Q: The target is a BlaI/MecI/CopY family transcriptional regulator from Spiroplasma.

Target sequence: MEQIKILEIINRWGYLNTEQIALLLNKNNATVDTLIRILNNKKLLRVDQLTRKNIYMLSSLGNRKLGKKSKSIRINYNELKHQDLLIKWLCQQNDIISYQTEKELKAESYREKGYPDLLVHYENKIMIIEFERTRKTKQRMRQKFDGLRHYCKSGYEVLFLVPNESMKKFVDEQIKIYNWKIAIFKTQIFNFEII

Starting nanobody, numbered sequentially like the target: QVQLVESGGGVVQPGRSLRLSCAASGSILSILESGWYRQAPGKQRELVASITIPGGVINYADSVKGRFTISRDNSKNTMYLQMNSLKPEDTAVYYCYALILEEGYGRFRTVYNYWGQGTQVTVSS

The two are predicted to dock like this:
Amino acid sequence: MEQIKILEIINRWGYLNTEQIALLLNKNNATVDTLIRILNNKKLLRVDQLTRKNIYMLSSLGNRKLGKKSKSIRINYNELKHQDLLIKWLCQQNDIISYQTEKELKAESYREKGYPDLLVHYENKIMIIEFERTRKTKQRMRQKFDGLRHYCKSGYEVLFLVPNESMKKFVDEQIKIYNWKIAIFKTQIFNFEII
Amino acid sequence: QVQLVESGGGVVQPGRSLRLSCAASGSILSILESGWYRQAPGKQRELVASITIPGGVINYADSVKGRFTISRDNSKNTMYLQMNSLKPEDTAVYYCYALILEEGYGRFRTVYNYWGQGTQVTVSS
């Protein structure tokens, strides 16, 4: 049962390291490392060793164990920090019931533009999460809002997570320019440092 | 397991009405969101109408506002789409969907998105 939980959480995010699995499953790293070793011996995982921390994804056999179709998963090394910050932010929240990942949202409607980074469910609201680490051009920012429009419904909130005050000012200005009346916008600085 | 079954599609003349039904069966802890998408030939799937459980908020695509009405019968786990004043551009396969909260592992419960098989609506002379 614990082994299946690890396969499922890796499937949901595409790829994860030990720390991220431990955070998402609320387990200590040593327990997760032991289970990963077992899963590796069973050939249920693939391992990427190009970075300091091993990154795990499901093998074809691992996907079959879940009754899932295999999909080619490629690690986007430019987005490793982004995913890590999303997971850390997510696991610091005390009132979140559940979430949907970008991968899960793409699987349902990947042909649409501007997928949310996360869609988060609270008892009383649904929130779209967008972590904006770097400044986009006006055109790209407008495309982001247009994409979110396909997902955002009345009663949804949109939270932009930004690394600093300069980015907060930029995003706040773009929200005003776009003049989006369907959703409640929030912008919050999140400066999580990752060793 | 959750299963969604659509019914009520068919061929109608412009200006007529249809009522689609979507019955949910199986073990359901909570429905967070449900509604209807449609897909016309050669086009991407688009949202038609939805009900979001926090606050019971209803959304409609601009193209169907004032003509379509979404509703639910919670006692039957059934959702309805009343489609009035139908136009040829409403021709599509209509899919119901439900975002269902189930028991999860670790910190979070699990959310699954379920889709019906689709029901054809054709509006033509």

A: All structures and effects described here are computed, and none comes from experiment.

Q: What does T52V/V57Y/T110I do in the first trial?

A: It is predicted to be beneficial and becomes the incumbent. In CDR2, V52 keeps threonine's contacts with target I126 and Y156, and Y57 lies against target S154 and G155 as valine did. In CDR3, I110 newly grazes target R12, while binder Y97 gains a hydrogen bond to target K153. A less polar residue 52 and a broader residue 57 may suit this patch, but their contributions cannot be separated.

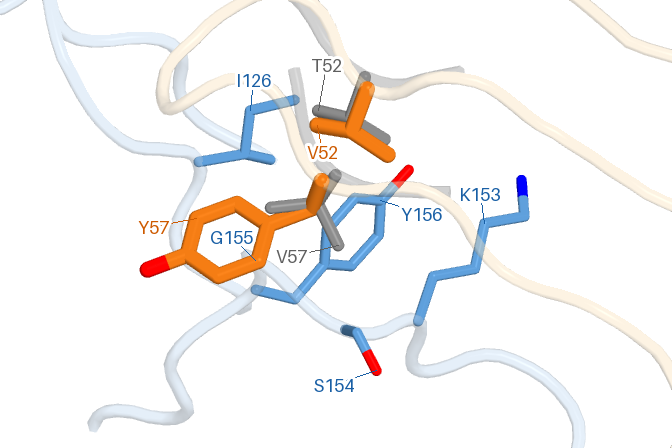
T52V and V57Y beside target I126 and K153 to Y156, with old side chains gray, new ones orange and target residues blue. Only one of the repeated predictions is pictured each time, with dashes for its possible hydrogen bonds; the text follows the consensus of the predictions, so the two can differ.

Q: What about P54W/L99V/L101F?

A: Predicted affinity is far lower. In CDR2, proline touches target N124 and K125, whereas tryptophan keeps only N124. In CDR3, V99 loses leucine's faint contact with target Q100, although F101 extends from target I97 to S98 and H121. The bulky rings may fit poorly despite that extra reach.

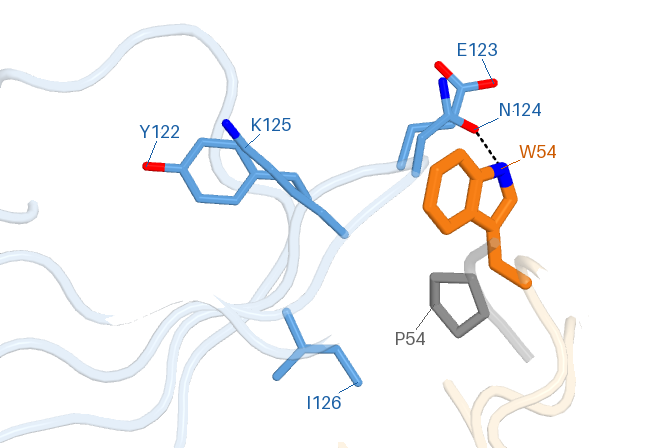
P54W beside target Y122 to I126.

Q: How does L32Y/Y97V/Y105Q fare?

A: It is predicted to be neutral, so the incumbent stays. In CDR1, Y32 keeps leucine's contact with target H121, adds I126 and hydrogen-bonds to the Y122 backbone. In CDR3, V97 loses the bond to target K153, while Q105 preserves the contact with target K5 and the bond to E8. Gains and losses may cancel.

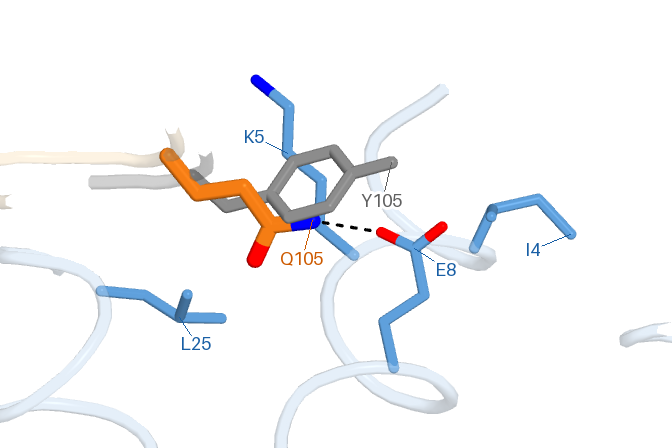
Y105Q beside target I4, K5, E8 and L25.

Q: And V52S/P54V, both in CDR2?

A: This is a poorer predicted binder. Valine at 52 rests against target I126 and Y156, but serine only brushes I126. V54 retains target N124 and K125 and adds I126. The likely cost is lost nonpolar surface at 52, though removing proline could also loosen the loop.

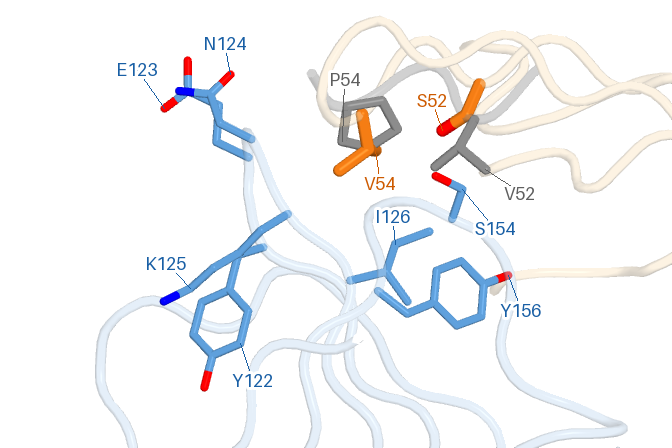
V52S and P54V near target N124, K125, I126 and Y156.

Q: What follows from E33D/G106Y?

A: The predicted effect is negative. In CDR1, D33 keeps the salt bridge to target K153 and the hydrogen bond to Y156, but the shorter side chain no longer nestles against the lysine. In CDR3, Y106 merely skims target L25, as glycine did. Binder N113 also loses its bond to target E108.

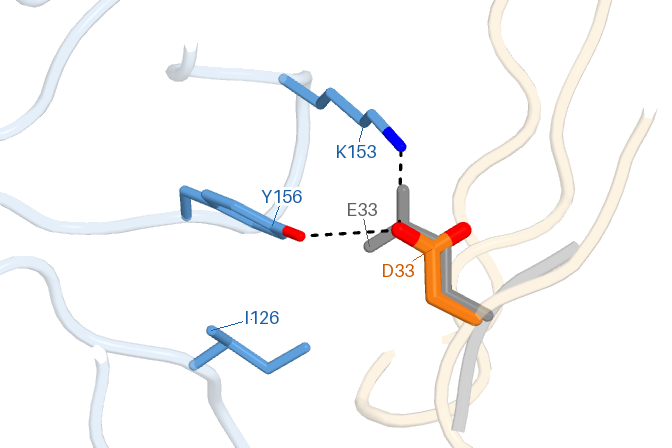
E33D beside target I126, K153 and Y156.

Q: What happens with Y57D/G106R?

A: It is predicted to be strongly deleterious. The complex cannot be modelled reliably, so there are no new contacts to interpret. Both changes introduce charge, one where tyrosine covers target S154 and G155, the other where glycine lies near target L25. Either could be responsible.

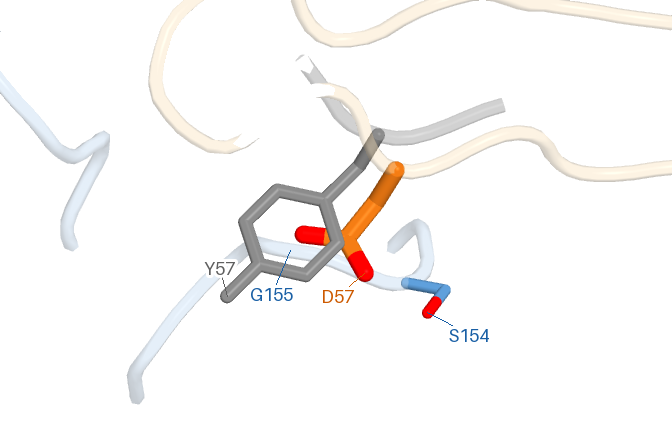
Y57D beside target S154 and G155.

Q: What does Y105E/R107W do in CDR3?

A: Predicted affinity is lower. E105 still touches target K5 but loses tyrosine's contact and hydrogen bond with E8, a like charge that may repel it. W107 trades arginine's bonds to the target's C91 and Q93 backbone for one to the L23 backbone, and leans on N26 and C91. Binder Y97 also releases target K153.

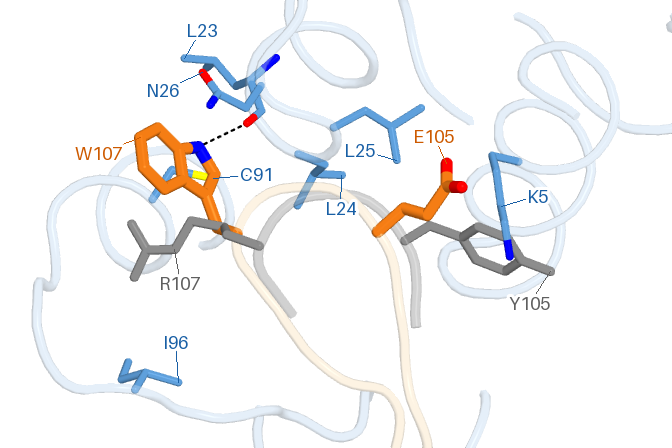
Y105E and R107W near target K5, L23, N26 and C91.

Q: How about Y57F/R107T/N113G?

A: This is a much poorer predicted binder. F57 keeps the contacts with target S154 and G155. T107 loses the backbone bonds to target C91 and Q93 and only grazes L24 and N26. G113 bonds to target E108 through its backbone but has no side chain to rest against it. Shortening these CDR3 residues is a plausible cause.

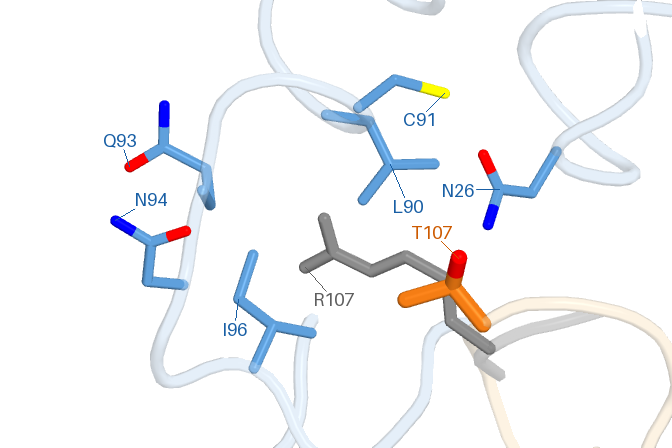
R107T near target N26, C91 and Q93.

Q: What is the result of V52N/Y105D/V111I?

A: It is predicted to be harmful. N52 has only a light hold on target I126 and Y156, again suggesting that valine suits them better. D105 forms a salt bridge with target K5 but loses E8. In CDR3, I111 keeps target H121 and exchanges Q100 for S98. The new salt bridge is not enough to rescue the combination.

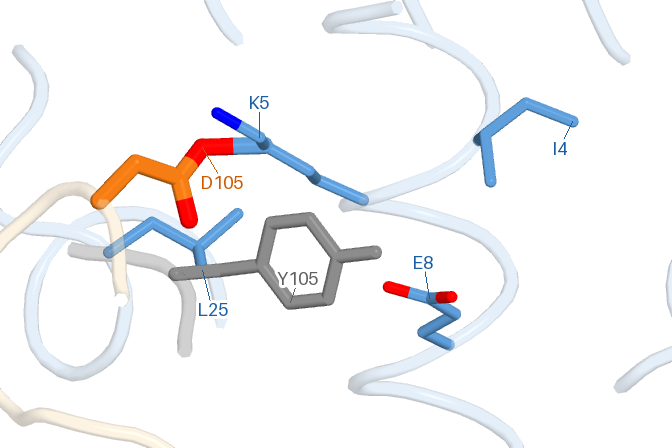
Y105D beside target I4, K5, E8 and L25.

Q: And L32F/P54M/N59L?

A: The predicted effect is negative. F32 touches target H121 as leucine does, and M54 keeps target N124 but loses K125. In CDR2, N59 hydrogen-bonds to the side chain and backbone of target S154. Leucine's side chain cannot do so and retains only the contact with K153, which may explain part of the loss.

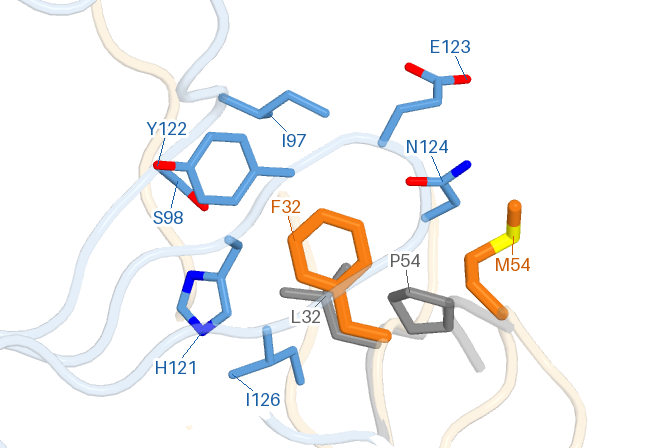
L32F and P54M near target H121, N124 and I126.

Q: Where does P54I/V111I/N113D lead?

A: To much lower predicted affinity. I54 loses target K125, while I111 adds target S98 to valine's Q100 and H121. D113 gives up asparagine's hydrogen bond and close contact with target E108, and framework W115 loses its bond to that glutamate too. Repulsion between the acids is a reasonable suspect.

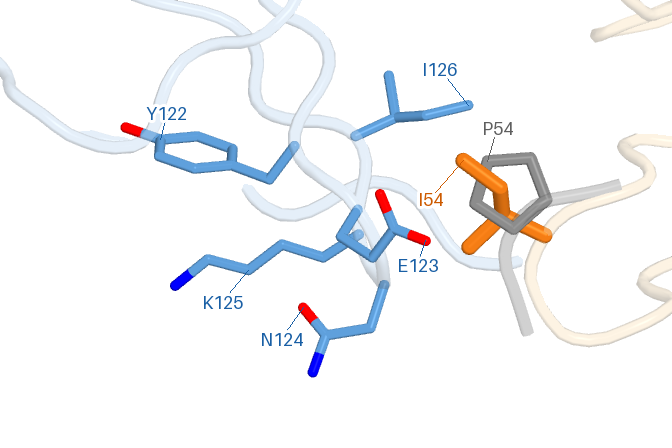
P54I beside target Y122 to I126.

Q: What about N59L/L101H/F108L?

A: It is predicted to be severely harmful, and no trustworthy binding arrangement emerges. In the incumbent, N59 bonds to target S154, L101 touches target I97, and CDR3's F108 sits among target L90, C91, I96 and Y99. Leucine may underfill that hydrophobic site, but the other changes could matter as much.

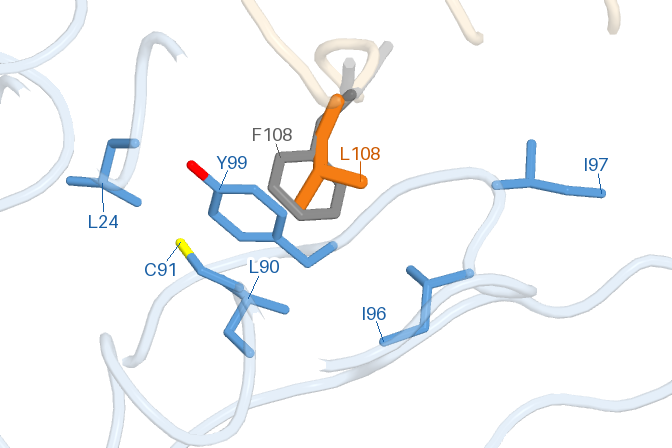
F108L among target L90, C91, I96 and Y99.

Q: How does Y57T/Y97G compare?

A: It is a poorer predicted binder. T57 still meets target S154 and G155, though with a smaller side chain, and G97 cannot make tyrosine's bond to target K153. Since Y97V loses that bond in a neutral trial, reduced coverage at 57 or glycine's flexibility may matter more.

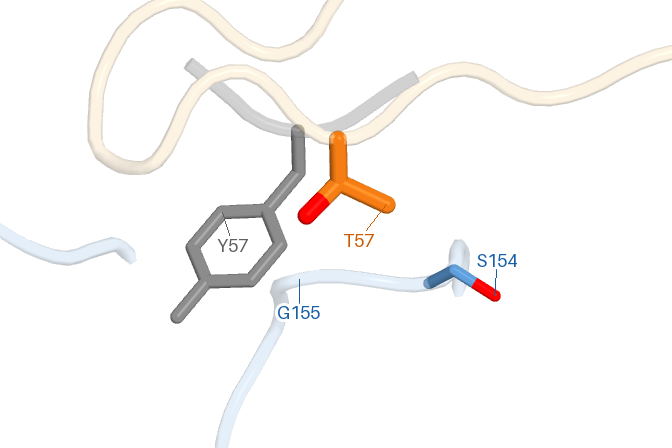
Y57T beside target S154 and G155.

Q: What does S30R/L99K do?

A: The predicted effect is positive, making this the new incumbent. In CDR1, serine has no lasting contact, whereas R30 forms a salt bridge with target E123. K99 replaces a marginal touch on target Q100 with a hydrogen bond and adds a salt bridge to E108. Binder N113 also bonds to target Q100, though W115 loses its bond to E108. Pairing long, positive side chains with these glutamates probably helps.

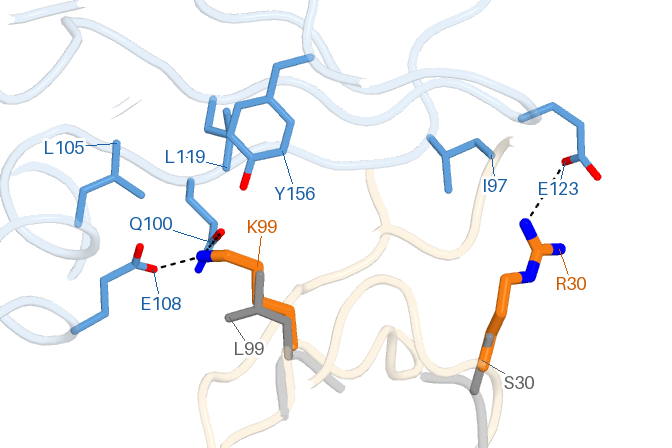
S30R and L99K near target Q100, E108 and E123.

Q: And L32Y/E102L/Y105S?

A: It is predicted to be harmless but no improvement, so the incumbent remains. Y32 again adds target I126 and a bond to the Y122 backbone. CDR3 position 102 stays clear of the target with either residue, while S105 abandons target K5 and E8. That loss may offset a gain at 32.

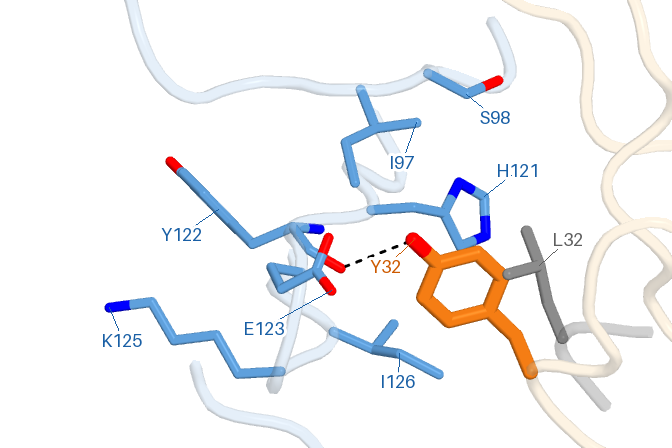
L32Y beside target H121, Y122 and I126.

Q: What comes of L32D/V52I/V111F?

A: It is predicted to be deleterious. D32 adds a hydrogen bond to target H121, and I52 reaches beyond target Y156 to I126 and K153. F111 exchanges target Q100 for S98, and binder N113 loses its bond to that glutamine. Disturbance there, or the cost of burying aspartate, may outweigh the additions.

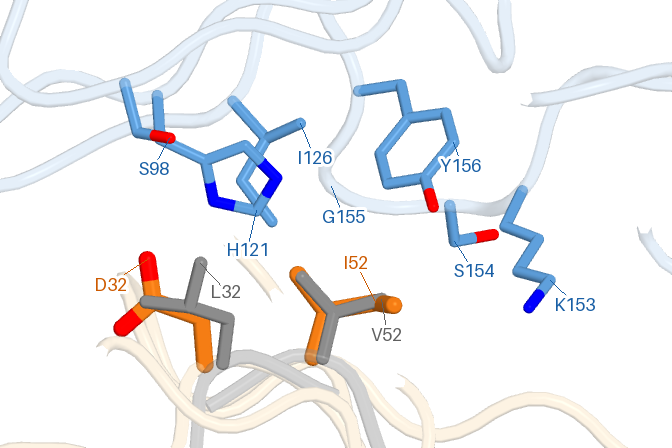
L32D and V52I near target H121, I126, K153 and Y156.

Q: How does L32Y/I53E/R109K fare?

A: Predicted affinity is higher, and it becomes the incumbent. Y32 keeps target H121 and adds I126 and the Y122 backbone bond. In CDR2, neither residue at 53 engages the target. In CDR3, K109 preserves arginine's contact and backbone pairing with target I97. Framework Q44 gains contact with target R111 and binder S50 with K153, while binder Y97 loses its bond to K153. Y32 offers the clearest explanation, but it is never tested alone and also appears in neutral trials.

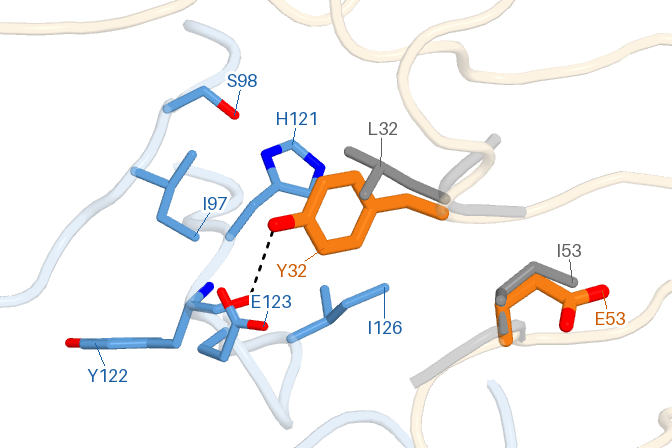
L32Y and I53E near target H121, Y122 and I126.

Q: Which design is best overall?

A: This last incumbent, a far better predicted binder than the start, with a confidently modelled interface. It carries S30R/L32Y/T52V/I53E/V57Y/L99K/R109K/T110I.

Final sequence: QVQLVESGGGVVQPGRSLRLSCAASGSILRIYESGWYRQAPGKQRELVASIVEPGGYINYADSVKGRFTISRDNSKNTMYLQMNSLKPEDTAVYYCYAKILEEGYGRFKIVYNYWGQGTQVTVSS

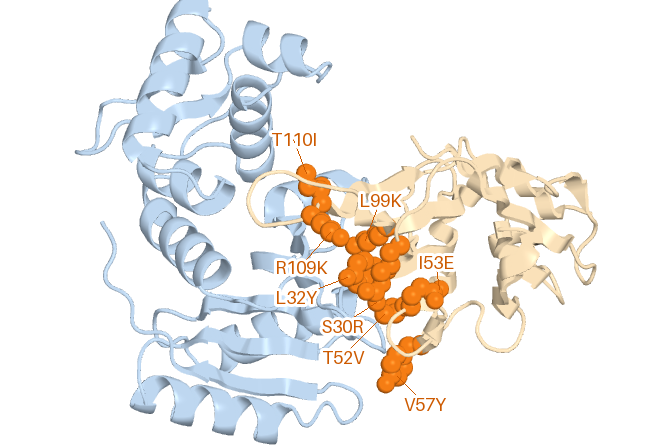
The whole final complex, with the target pale blue, the binder pale orange and side chains that differ from the start as orange spheres.

Q: What does this target want from a binder?

A: The predictions favor charge matching around a core of close contacts, although every trial combines changes, so individual preferences are inferences. Long, positive side chains at binder 30 and 99 suit target E123 and E108, and glutamate at binder 33 suits target K153. Tyrosine at binder 32 both covers target H121 and I126 and bonds to the Y122 backbone.

In CDR2, they favor compact, nonpolar valine at 52 against target Y156, proline at 54 against target N124 to I126, tyrosine at 57 over target S154 and G155, and asparagine at 59 to hydrogen-bond with S154.

In CDR3, they favor keeping aromatic F108 in the target's L90, C91, I96 and Y99 site, with R107 bonding to the C91 backbone. Binder L101 and the backbone of residue 109 hold target I97, while binder V111 and N113 engage target Q100, H121 and E108. Position 105 appears more tolerant, accepting glutamine or serine in neutral combinations.

The changes to avoid, each seen only in combinations with lower predicted affinity, are acids at binder 105 or 113 facing target glutamates, serine or asparagine at 52, large residues in place of G106, shorter side chains at 33, 57, 107 or 108, and replacement of P54 or N59.